Fitting a minibinder to a YbeY family metalloprotein

The surface this binder covers is mostly helical, with nonpolar side chains, a histidine and several charged residues, bordered by loops. It belongs to a YbeY/UPF0054 family metalloprotein from Peronosporaceae.

Target sequence, possibly one domain of the protein: MVQVSKALAGTRAALSPRALLKLQAQVQAMVRCLNCPGGPWDVGVMLTTDDHVQKLNRKFRKKDKPTDTLSFPFHKVRAPGRFPRVKTKEERYLGDIYISPAYVRRQCEDPELEEVTTLEERLPVLMAHGLCHLMG

Starting binder, a helical chain of 67 residues: MSLKERVERSVEAFGRRIARARGPAMGRAKVRLMRRLLRRIPEGDEEELRRAAREARLQSKLLIALR

Folding the sequences together gives this model.
């Protein structure tokens, strides 16, 4: 499920309702493609601010700076891509992915660091990366 | 050829597959992300290089499935 921080509303980092629906469909398609055991699994995706990502990065990665994405697995995976069979629907959860669309926009606009791409083109790539991180 | 060089070439090949399936911009975005991650991995760190290779393959599978 994709959630959006209220702090993004009305900013240049906000995504249109159409873009959010597309991203949610893309995330669901990717999770289904992972073919996790026992039924459909879910993932938490939070589109949020640079400040929020910076706080998470400081607290959990010891880096006091923003970044484009951070991922937090829900399960301790014994081997890469091998999720346990779990007993409840609530346990069929990959974890959480945080993304700063503002950071990603700056990446798209920086000719020194990135080839020209759009936020819409970058988000599914970051989501695939985040999902790979959740899979161990 | 070293393991890191093989992983880098694999990343480029997957980028071309994504470019054919999803368009050149998405292929470039994926390759650039993986190059950034690979720069942080020492050449002798085989476990991390193999993990990066698995990630590149899985990312390609996920992105191609979006078409």
């Amino acid at each position: 499920m994709v959630q959006v921080s209220k702090a993004l509303a009305g900013t240049r980092a906000a995504l249109s309702p159409r873009a959010l629906l597309k991203l949610q469909a893309q995330v669901q398609a990717m999770v289904r493609c992972l073919n996790c055991p026992g039924g459909p699994w879910d993932v938490g995706v939070m589109l949020t601010t640079d400040d929020h990502v910076q706080k998470l990065n400081r607290k959990f990665r010891k880096k006091d700076k923003p970044t484009d994405t951070l991922s937090f697995p829900f399960h301790k995976v014994r081997a890469p891509g091998r999720f346990p069979r779990v007993k409840t629907k609530e346990e069929r959860y990959l974890g959480d992915i945080y993304i700063s669309p503002a950071y990603v926009r700056r990446q798209c606009e920086d000719p020194e660091l990135e080839e020209v791409t759009t936020l819409e083109e970058r988000l599914p790539v970051l989501m695939a990366h985040g999902l790979c991180h959740l899979m161990g | 050829m070293s393991l890191k060089e093989r992983v880098e070439r694999s990343v480029e090949a997957f980028g071309r597959r994504i470019a054919r399936a999803r368009g050149p911009a998405m292929g470039r975005a994926k390759v650039r992300l993986m190059r950034r991650l690979l720069r942080r991995i020492p050449e002798g760190d085989e476990e991390e290089l193999r993990r990066a290779a698995r990630e590149a393959r899985l990312q390609s599978k996920l992105l191609i499935a979006l078409r």

All structures and outcomes here are computed, not measured, with each swap judged by how a model rates the predicted interface. Every variant is made from the best design so far, the incumbent, and swapped residues always belong to the binder.

1. What happens with arginine in place of Lys30 and isoleucine in place of Leu63? Lys30, in helix 2, grazes target Val125, while Leu63, in helix 3, rests against target Pro124, Val125 and Ala128. Prediction: The pair destabilizes the modelled complex and is dropped. No reliable pose emerges. Isoleucine branches nearer the backbone and may fit poorly, but either swap could be responsible.

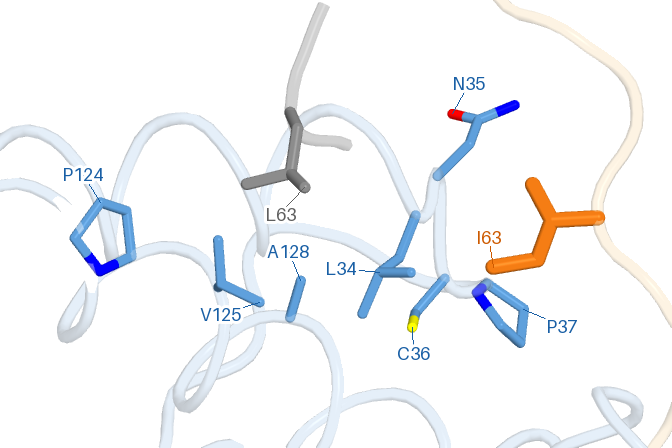
Isoleucine in place of Leu63, overlaid on the earlier pose, with the old side chain gray, the new one orange and target residues, including Pro124, Val125 and Ala128, blue. In every panel, a dashed line is a polar contact in that particular model; the discussion ignores those that don't recur across predictions.

2. What does valine in place of Arg22 do? This helix 1 arginine only brushes target Gln26. Prediction: Computed affinity is lower, and the incumbent stays. The model cannot place the variant with confidence, and so slight a contact does little to explain why.

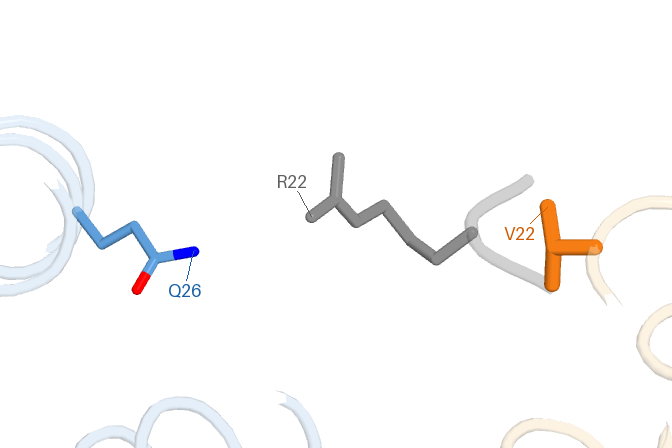
Valine in place of Arg22, overlaid on the earlier pose beside target Gln26.

3. How about alanine in place of Glu55 and phenylalanine in place of Leu63? In helix 3, Glu55 hydrogen-bonds to target His129 and lies against Cys132, while Leu63 covers target Pro124, Val125 and Ala128. Prediction: The modelled interaction gets weaker, so neither is kept. The pose is uncertain. Alanine cannot make that hydrogen bond and phenylalanine may crowd the target helix, but their effects cannot be separated.

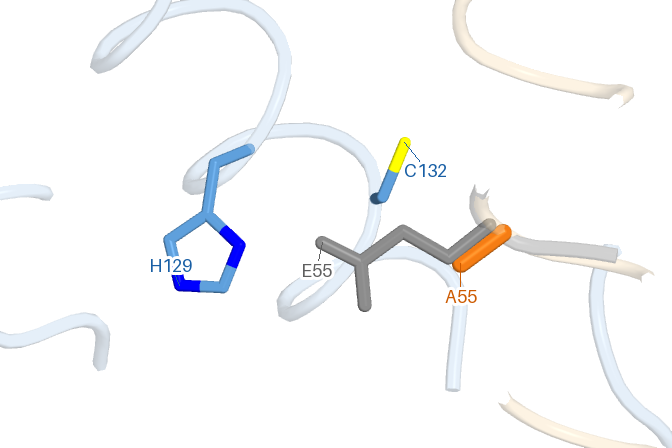
Alanine in place of Glu55, overlaid on the earlier pose near target His129 and Cys132.

4. What follows from histidine in place of Arg28, tryptophan in place of Leu58 and methionine in place of Lys61? Arg28, in helix 2, forms a salt bridge with target Glu115. In helix 3, Leu58 meets target Leu34 and Cys132, and Lys61 meets target Cys33. Prediction: Computed binding is essentially unchanged, and the incumbent stands. Tryptophan reaches target Pro80, Gly81, Cys132 and Met135, but the salt bridge goes and contact with target Cys33 fades. Gains and losses may cancel.

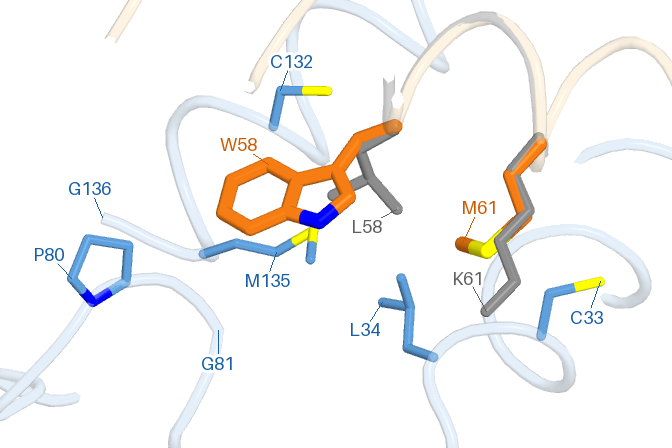
Tryptophan in place of Leu58 and methionine in place of Lys61, near target Cys33, Pro80, Cys132 and Met135.

5. What about asparagine in place of Glu55 and valine in place of Leu66? Glu55 engages target His129 and Cys132, and Leu66, near the end of helix 3, touches target Gln26 and Met30. Prediction: Modelled affinity stays about level, and neither swap is adopted. Valine keeps leucine's partners, while asparagine loses target His129 and only skims Cys132. Nearby contacts with target Cys33 and Leu34 also thin out. The hydrogen bond seems dispensable here.

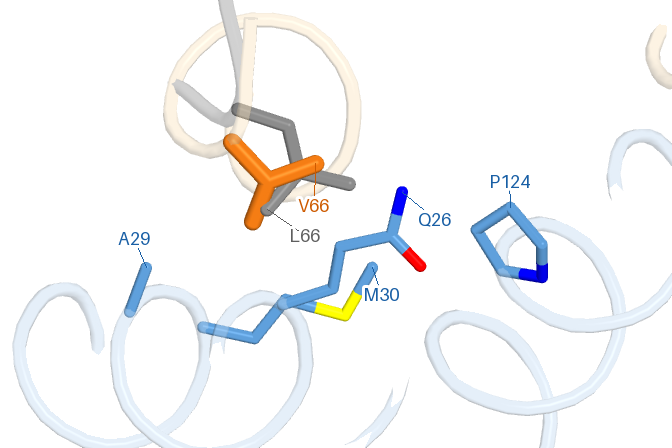
Valine in place of Leu66, near target Gln26, Ala29 and Met30.

6. How does the binder respond to valine in place of Arg32 and isoleucine in place of Lys61? Arg32, in helix 2, lies along target Leu113 and Glu114, and Lys61 leans on target Cys33. Prediction: These swaps are expected to destabilize the complex and are discarded. There is no trustworthy pose to inspect. Both introduce beta-branched side chains, which generally suit helices less well and might contribute.

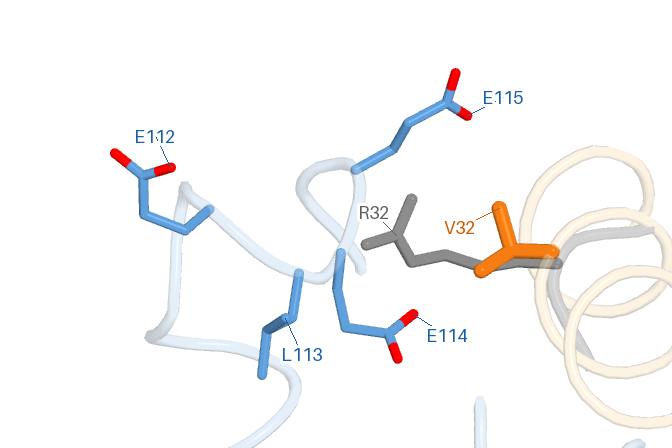
Valine in place of Arg32, overlaid on the earlier pose near target Leu113, Glu114 and Glu115.

7. What comes of phenylalanine in place of Leu33? This helix 2 leucine sits against target His129. Prediction: The modelled interaction is about as strong as before, so leucine stays. The ring spreads over target Val125, Leu126 and His129, while binder Gln59 loses touch with that histidine. The wider coverage may be offset by that loss.

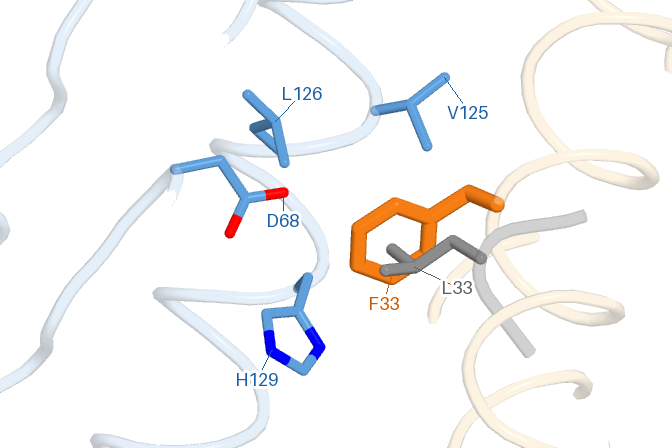
Phenylalanine in place of Leu33, near target Val125, Leu126 and His129.

8. What if the binder has isoleucine in place of Ala29, arginine in place of Leu33 and glutamate in place of Arg54? Ala29, in helix 2, lightly touches target Thr117, Arg122 and Val125. Leu33 meets target His129, and Arg54, in helix 3, meets target Pro80. Prediction: Computed binding is reduced, and the variant is set aside. Its placement is unreliable. A charge beside nonpolar target Val125 and Leu126 could be costly, though no swap is isolated.

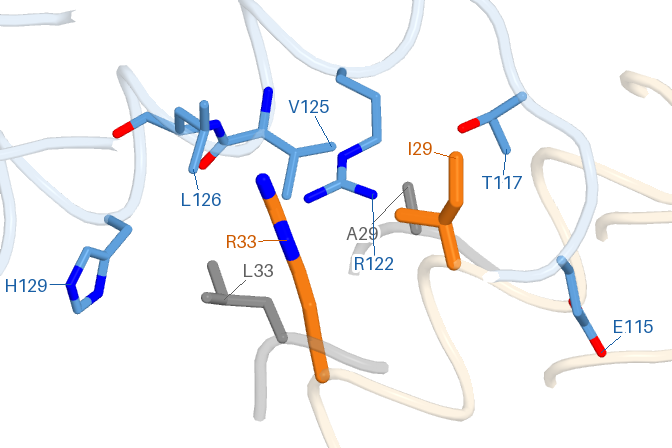
Arginine in place of Leu33 and isoleucine in place of Ala29, overlaid on the earlier pose near target Arg122, Val125 and His129.

9. What is the effect of valine in place of Ala21 and tyrosine in place of Lys30? Ala21, in helix 1, has no consistent target contact, and Lys30 just reaches target Val125. Prediction: Expected affinity is higher, and this variant becomes the incumbent. Val21 still has no steady partner and Tyr30 only grazes target Val125, but binder Ala29 now settles against that valine. The benefit may be indirect, and could come from either swap.

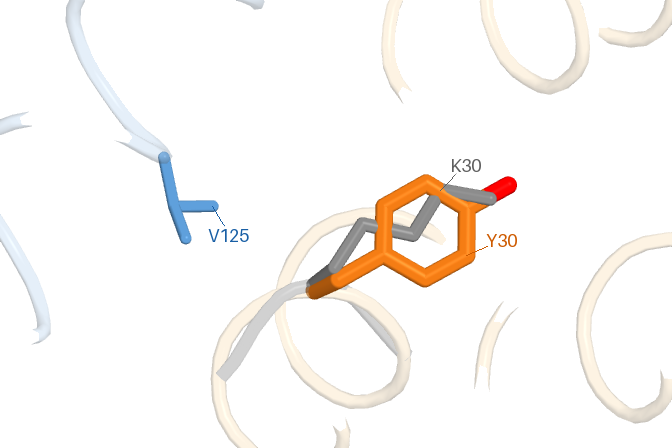
Tyrosine in place of Lys30, beside target Val125.

10. How do leucine in place of Met26 and phenylalanine in place of Leu33 fare? In helix 2, Met26 rests on target Pro124, and Leu33 now touches target Val125 and His129. Prediction: The modelled interaction gets much stronger, and both are carried forward. Phe33 spans target Val125, Leu126 and His129, while Leu26 skims target Glu121, Pro124 and Val125. Binder Glu55 gains packing against the histidine, although binder Ala29 and Leu37 lose contacts and Arg36 loses its salt bridge to target Asp68. Phenylalanine alone was neutral in variant 7, so the gain may come from Leu26, or from the ring in its altered surroundings.

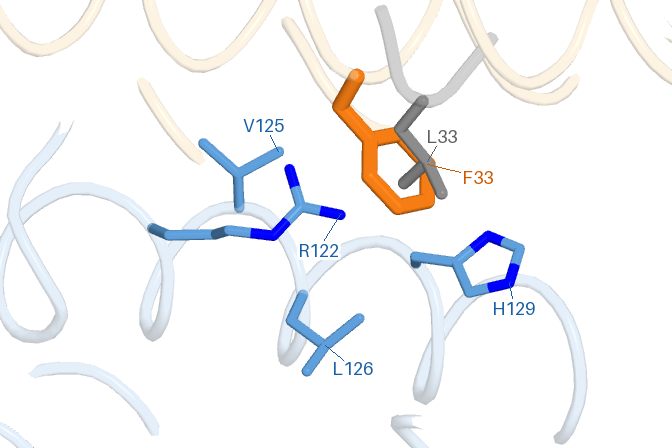
Phenylalanine in place of Leu33, near target Arg122, Val125, Leu126 and His129.

11. What results from glutamate in place of Ser10, tryptophan in place of Leu58 and phenylalanine in place of Ser60? The serines, in helices 1 and 3, lack steady target contacts, while Leu58 touches target Leu34 and Cys132. Prediction: Together they stabilize the modelled complex, giving a new incumbent. Trp58 lies against target Leu34 and Met135, and binder Leu26 closes onto target Pro124, though binder Gln59 and Leu62 shed some contacts. The broad ring plausibly suits its nonpolar neighbors, but it also appeared in neutral variant 4 and cannot take sole credit.

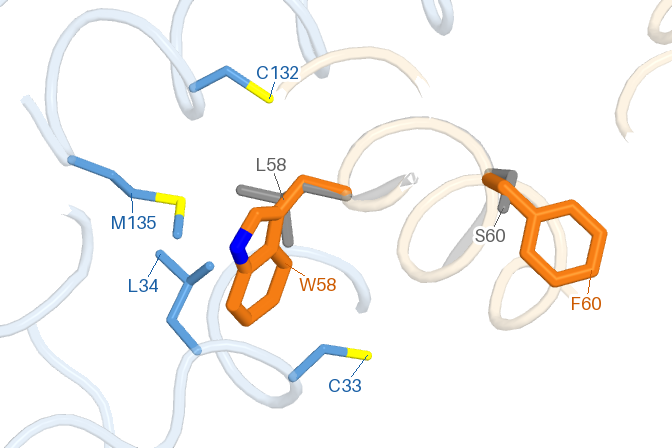
Tryptophan in place of Leu58 and phenylalanine in place of Ser60, with target Cys33, Leu34, Cys132 and Met135.

12. What about tryptophan in place of both Tyr30 and Phe33, with leucine in place of Arg36? Tyr30 brushes target Val125, Phe33 covers target Val125, Leu126 and His129, and Arg36, also in helix 2, sits near the like charge of target Arg122. Prediction: Computed affinity is far lower, and the incumbent holds. Trp30 presses on target Val125, Trp33 adds target Asp68, and Leu36 grazes target Arg122. Meanwhile binder Arg32 loses its hydrogen bond to the backbone of target Gln107, and binder Leu63 leaves target Val125. The bulkier rings may push neighboring contacts apart.

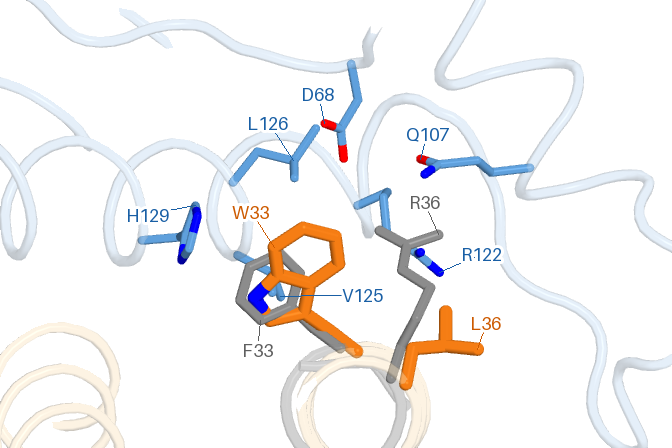
Tryptophan in place of Phe33 and leucine in place of Arg36, near target Asp68, Arg122, Val125 and His129.

13. What does glutamate in place of Arg9 do? This helix 1 arginine has no lasting contact with the target. Prediction: Modelled binding is practically unchanged, and arginine remains. Glutamate finds no partner either, so the charge reversal is probably too remote to matter.

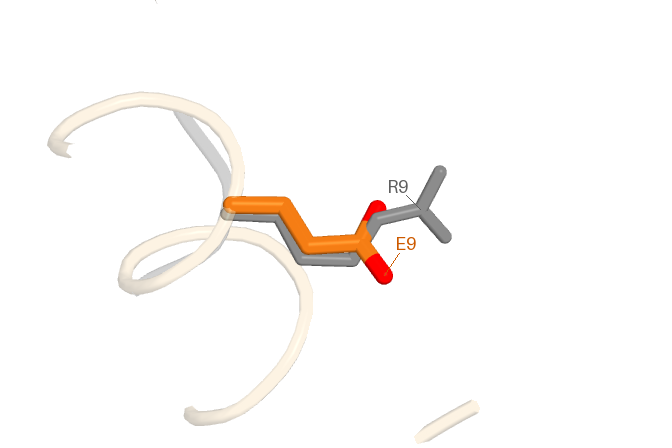
Glutamate in place of Arg9, with no target residue close enough to draw.

14. What happens with methionine in place of Arg32 and tyrosine in place of Gln59? Arg32 now hydrogen-bonds to target Thr117 and the backbone of target Gln107 and Glu115, touches target Leu113 and lies near target Arg122. Gln59, in helix 3, meets target Ala128. Prediction: The modelled interaction gets much weaker, and both are rejected. Met32 touches only target Glu115. Tyr59 contacts target Ala128, His129 and Cys132 and hydrogen-bonds to the histidine, while binder Glu55 loses its hold on the latter two. The lost arginine hydrogen bonds, the displaced glutamate or both may be to blame.

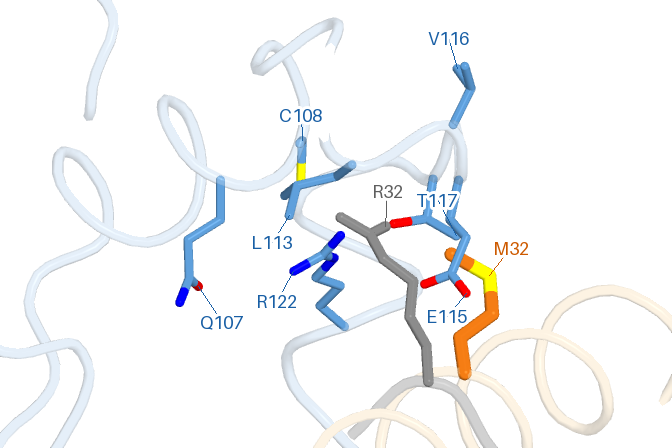
Methionine in place of Arg32, near target Gln107, Leu113, Glu115 and Thr117.

15. How does valine in place of Arg22 fare in the present incumbent? The arginine now has no steady target contact. Prediction: Computed binding is improved, and the swap is kept. Valine has no steady contact either. Binder Arg32 loses its bond to target Gln107 and binder Leu66 leaves target Met30, so contacts do not explain the gain. The same swap hurt in variant 2, which points to a dependence on the surrounding sequence.

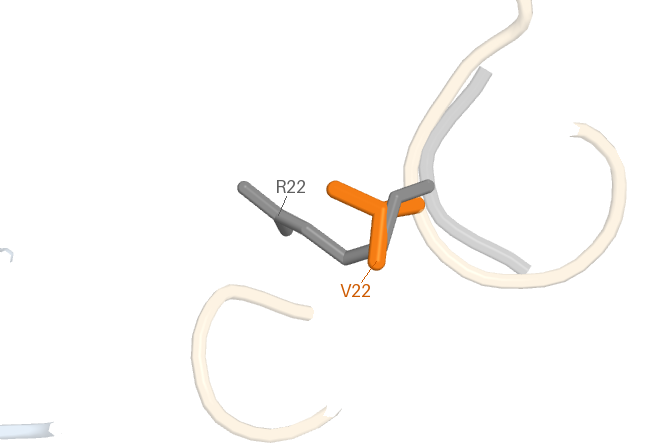
Valine in place of Arg22, with no target residue near enough to show.

16. What comes of phenylalanine in place of Leu26? The leucine rests against target Pro124. Prediction: Expected affinity is lower, so leucine stays. Phenylalanine keeps that contact, and binder Gln59 regains target His129. The contacts offer no clear cause, though a rigid ring may fit this spot less comfortably.

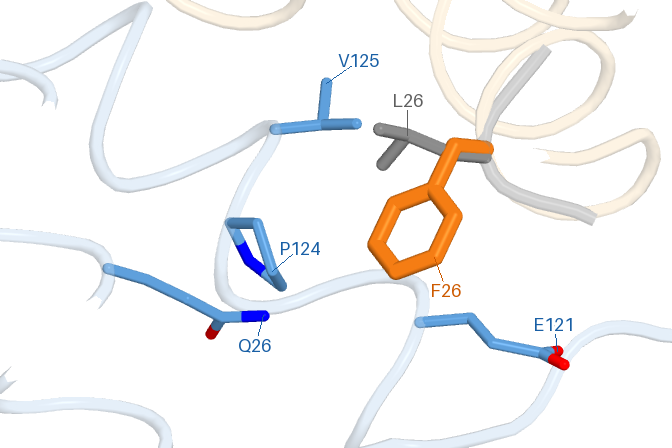
Phenylalanine in place of Leu26, near target Glu121, Pro124 and Val125.

The best design is variant 15, with predicted binding far better than at the start. It combines the swaps of variants 9, 10, 11 and 15: Glu10, Val21, Val22, Leu26, Tyr30, Phe33, Trp58 and Phe60. Its interface is modelled with confidence.

Final sequence: MSLKERVEREVEAFGRRIARVVGPALGRAYVRFMRRLLRRIPEGDEEELRRAAREARWQFKLLIALR

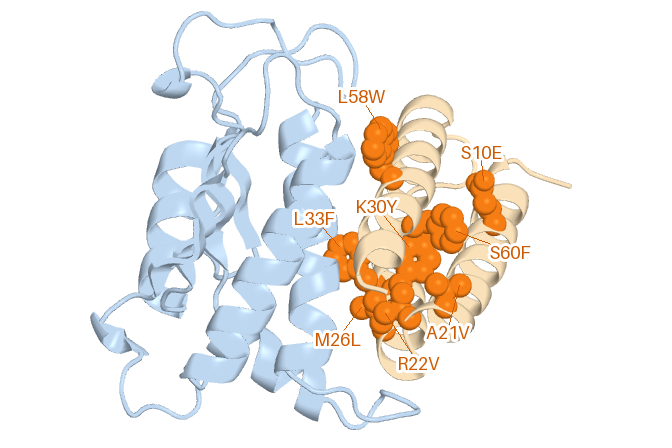
The whole final complex, with the target pale blue, the binder pale orange and side chains that differ from the start as orange spheres.

What does this target want from a binder? The predictions favor nonpolar side chains from helices 2 and 3 along the target helix that runs from Glu121 to Met135. In helix 2, that means leucine at 26 against target Pro124, together with phenylalanine at 33 over target Val125, Leu126 and His129. In helix 3, Trp58 meets target Leu34 and Met135, Leu62 meets target Met30, Ala128 and Leu131, and Leu63 covers target Pro124, Val125 and Ala128.

Around that core, the favored design keeps polar residues: Arg28 paired with target Glu115, Arg32 beside target Leu113, Gln59 on target Ala128 and Glu55 bonded to target His129. Arg28 and Glu55 were each replaced in a neutral variant, so neither appears essential.

The predictions disfavor phenylalanine at binder position 26. With less certainty, because the swaps came in groups, they also disfavor nonpolar replacements for Arg32, isoleucine or phenylalanine at 63, arginine at 33, tyrosine at 59 and paired tryptophans at 30 and 33. Extra contacts do not guarantee higher predicted affinity, and a swap that fails in one sequence can be worth retesting in another.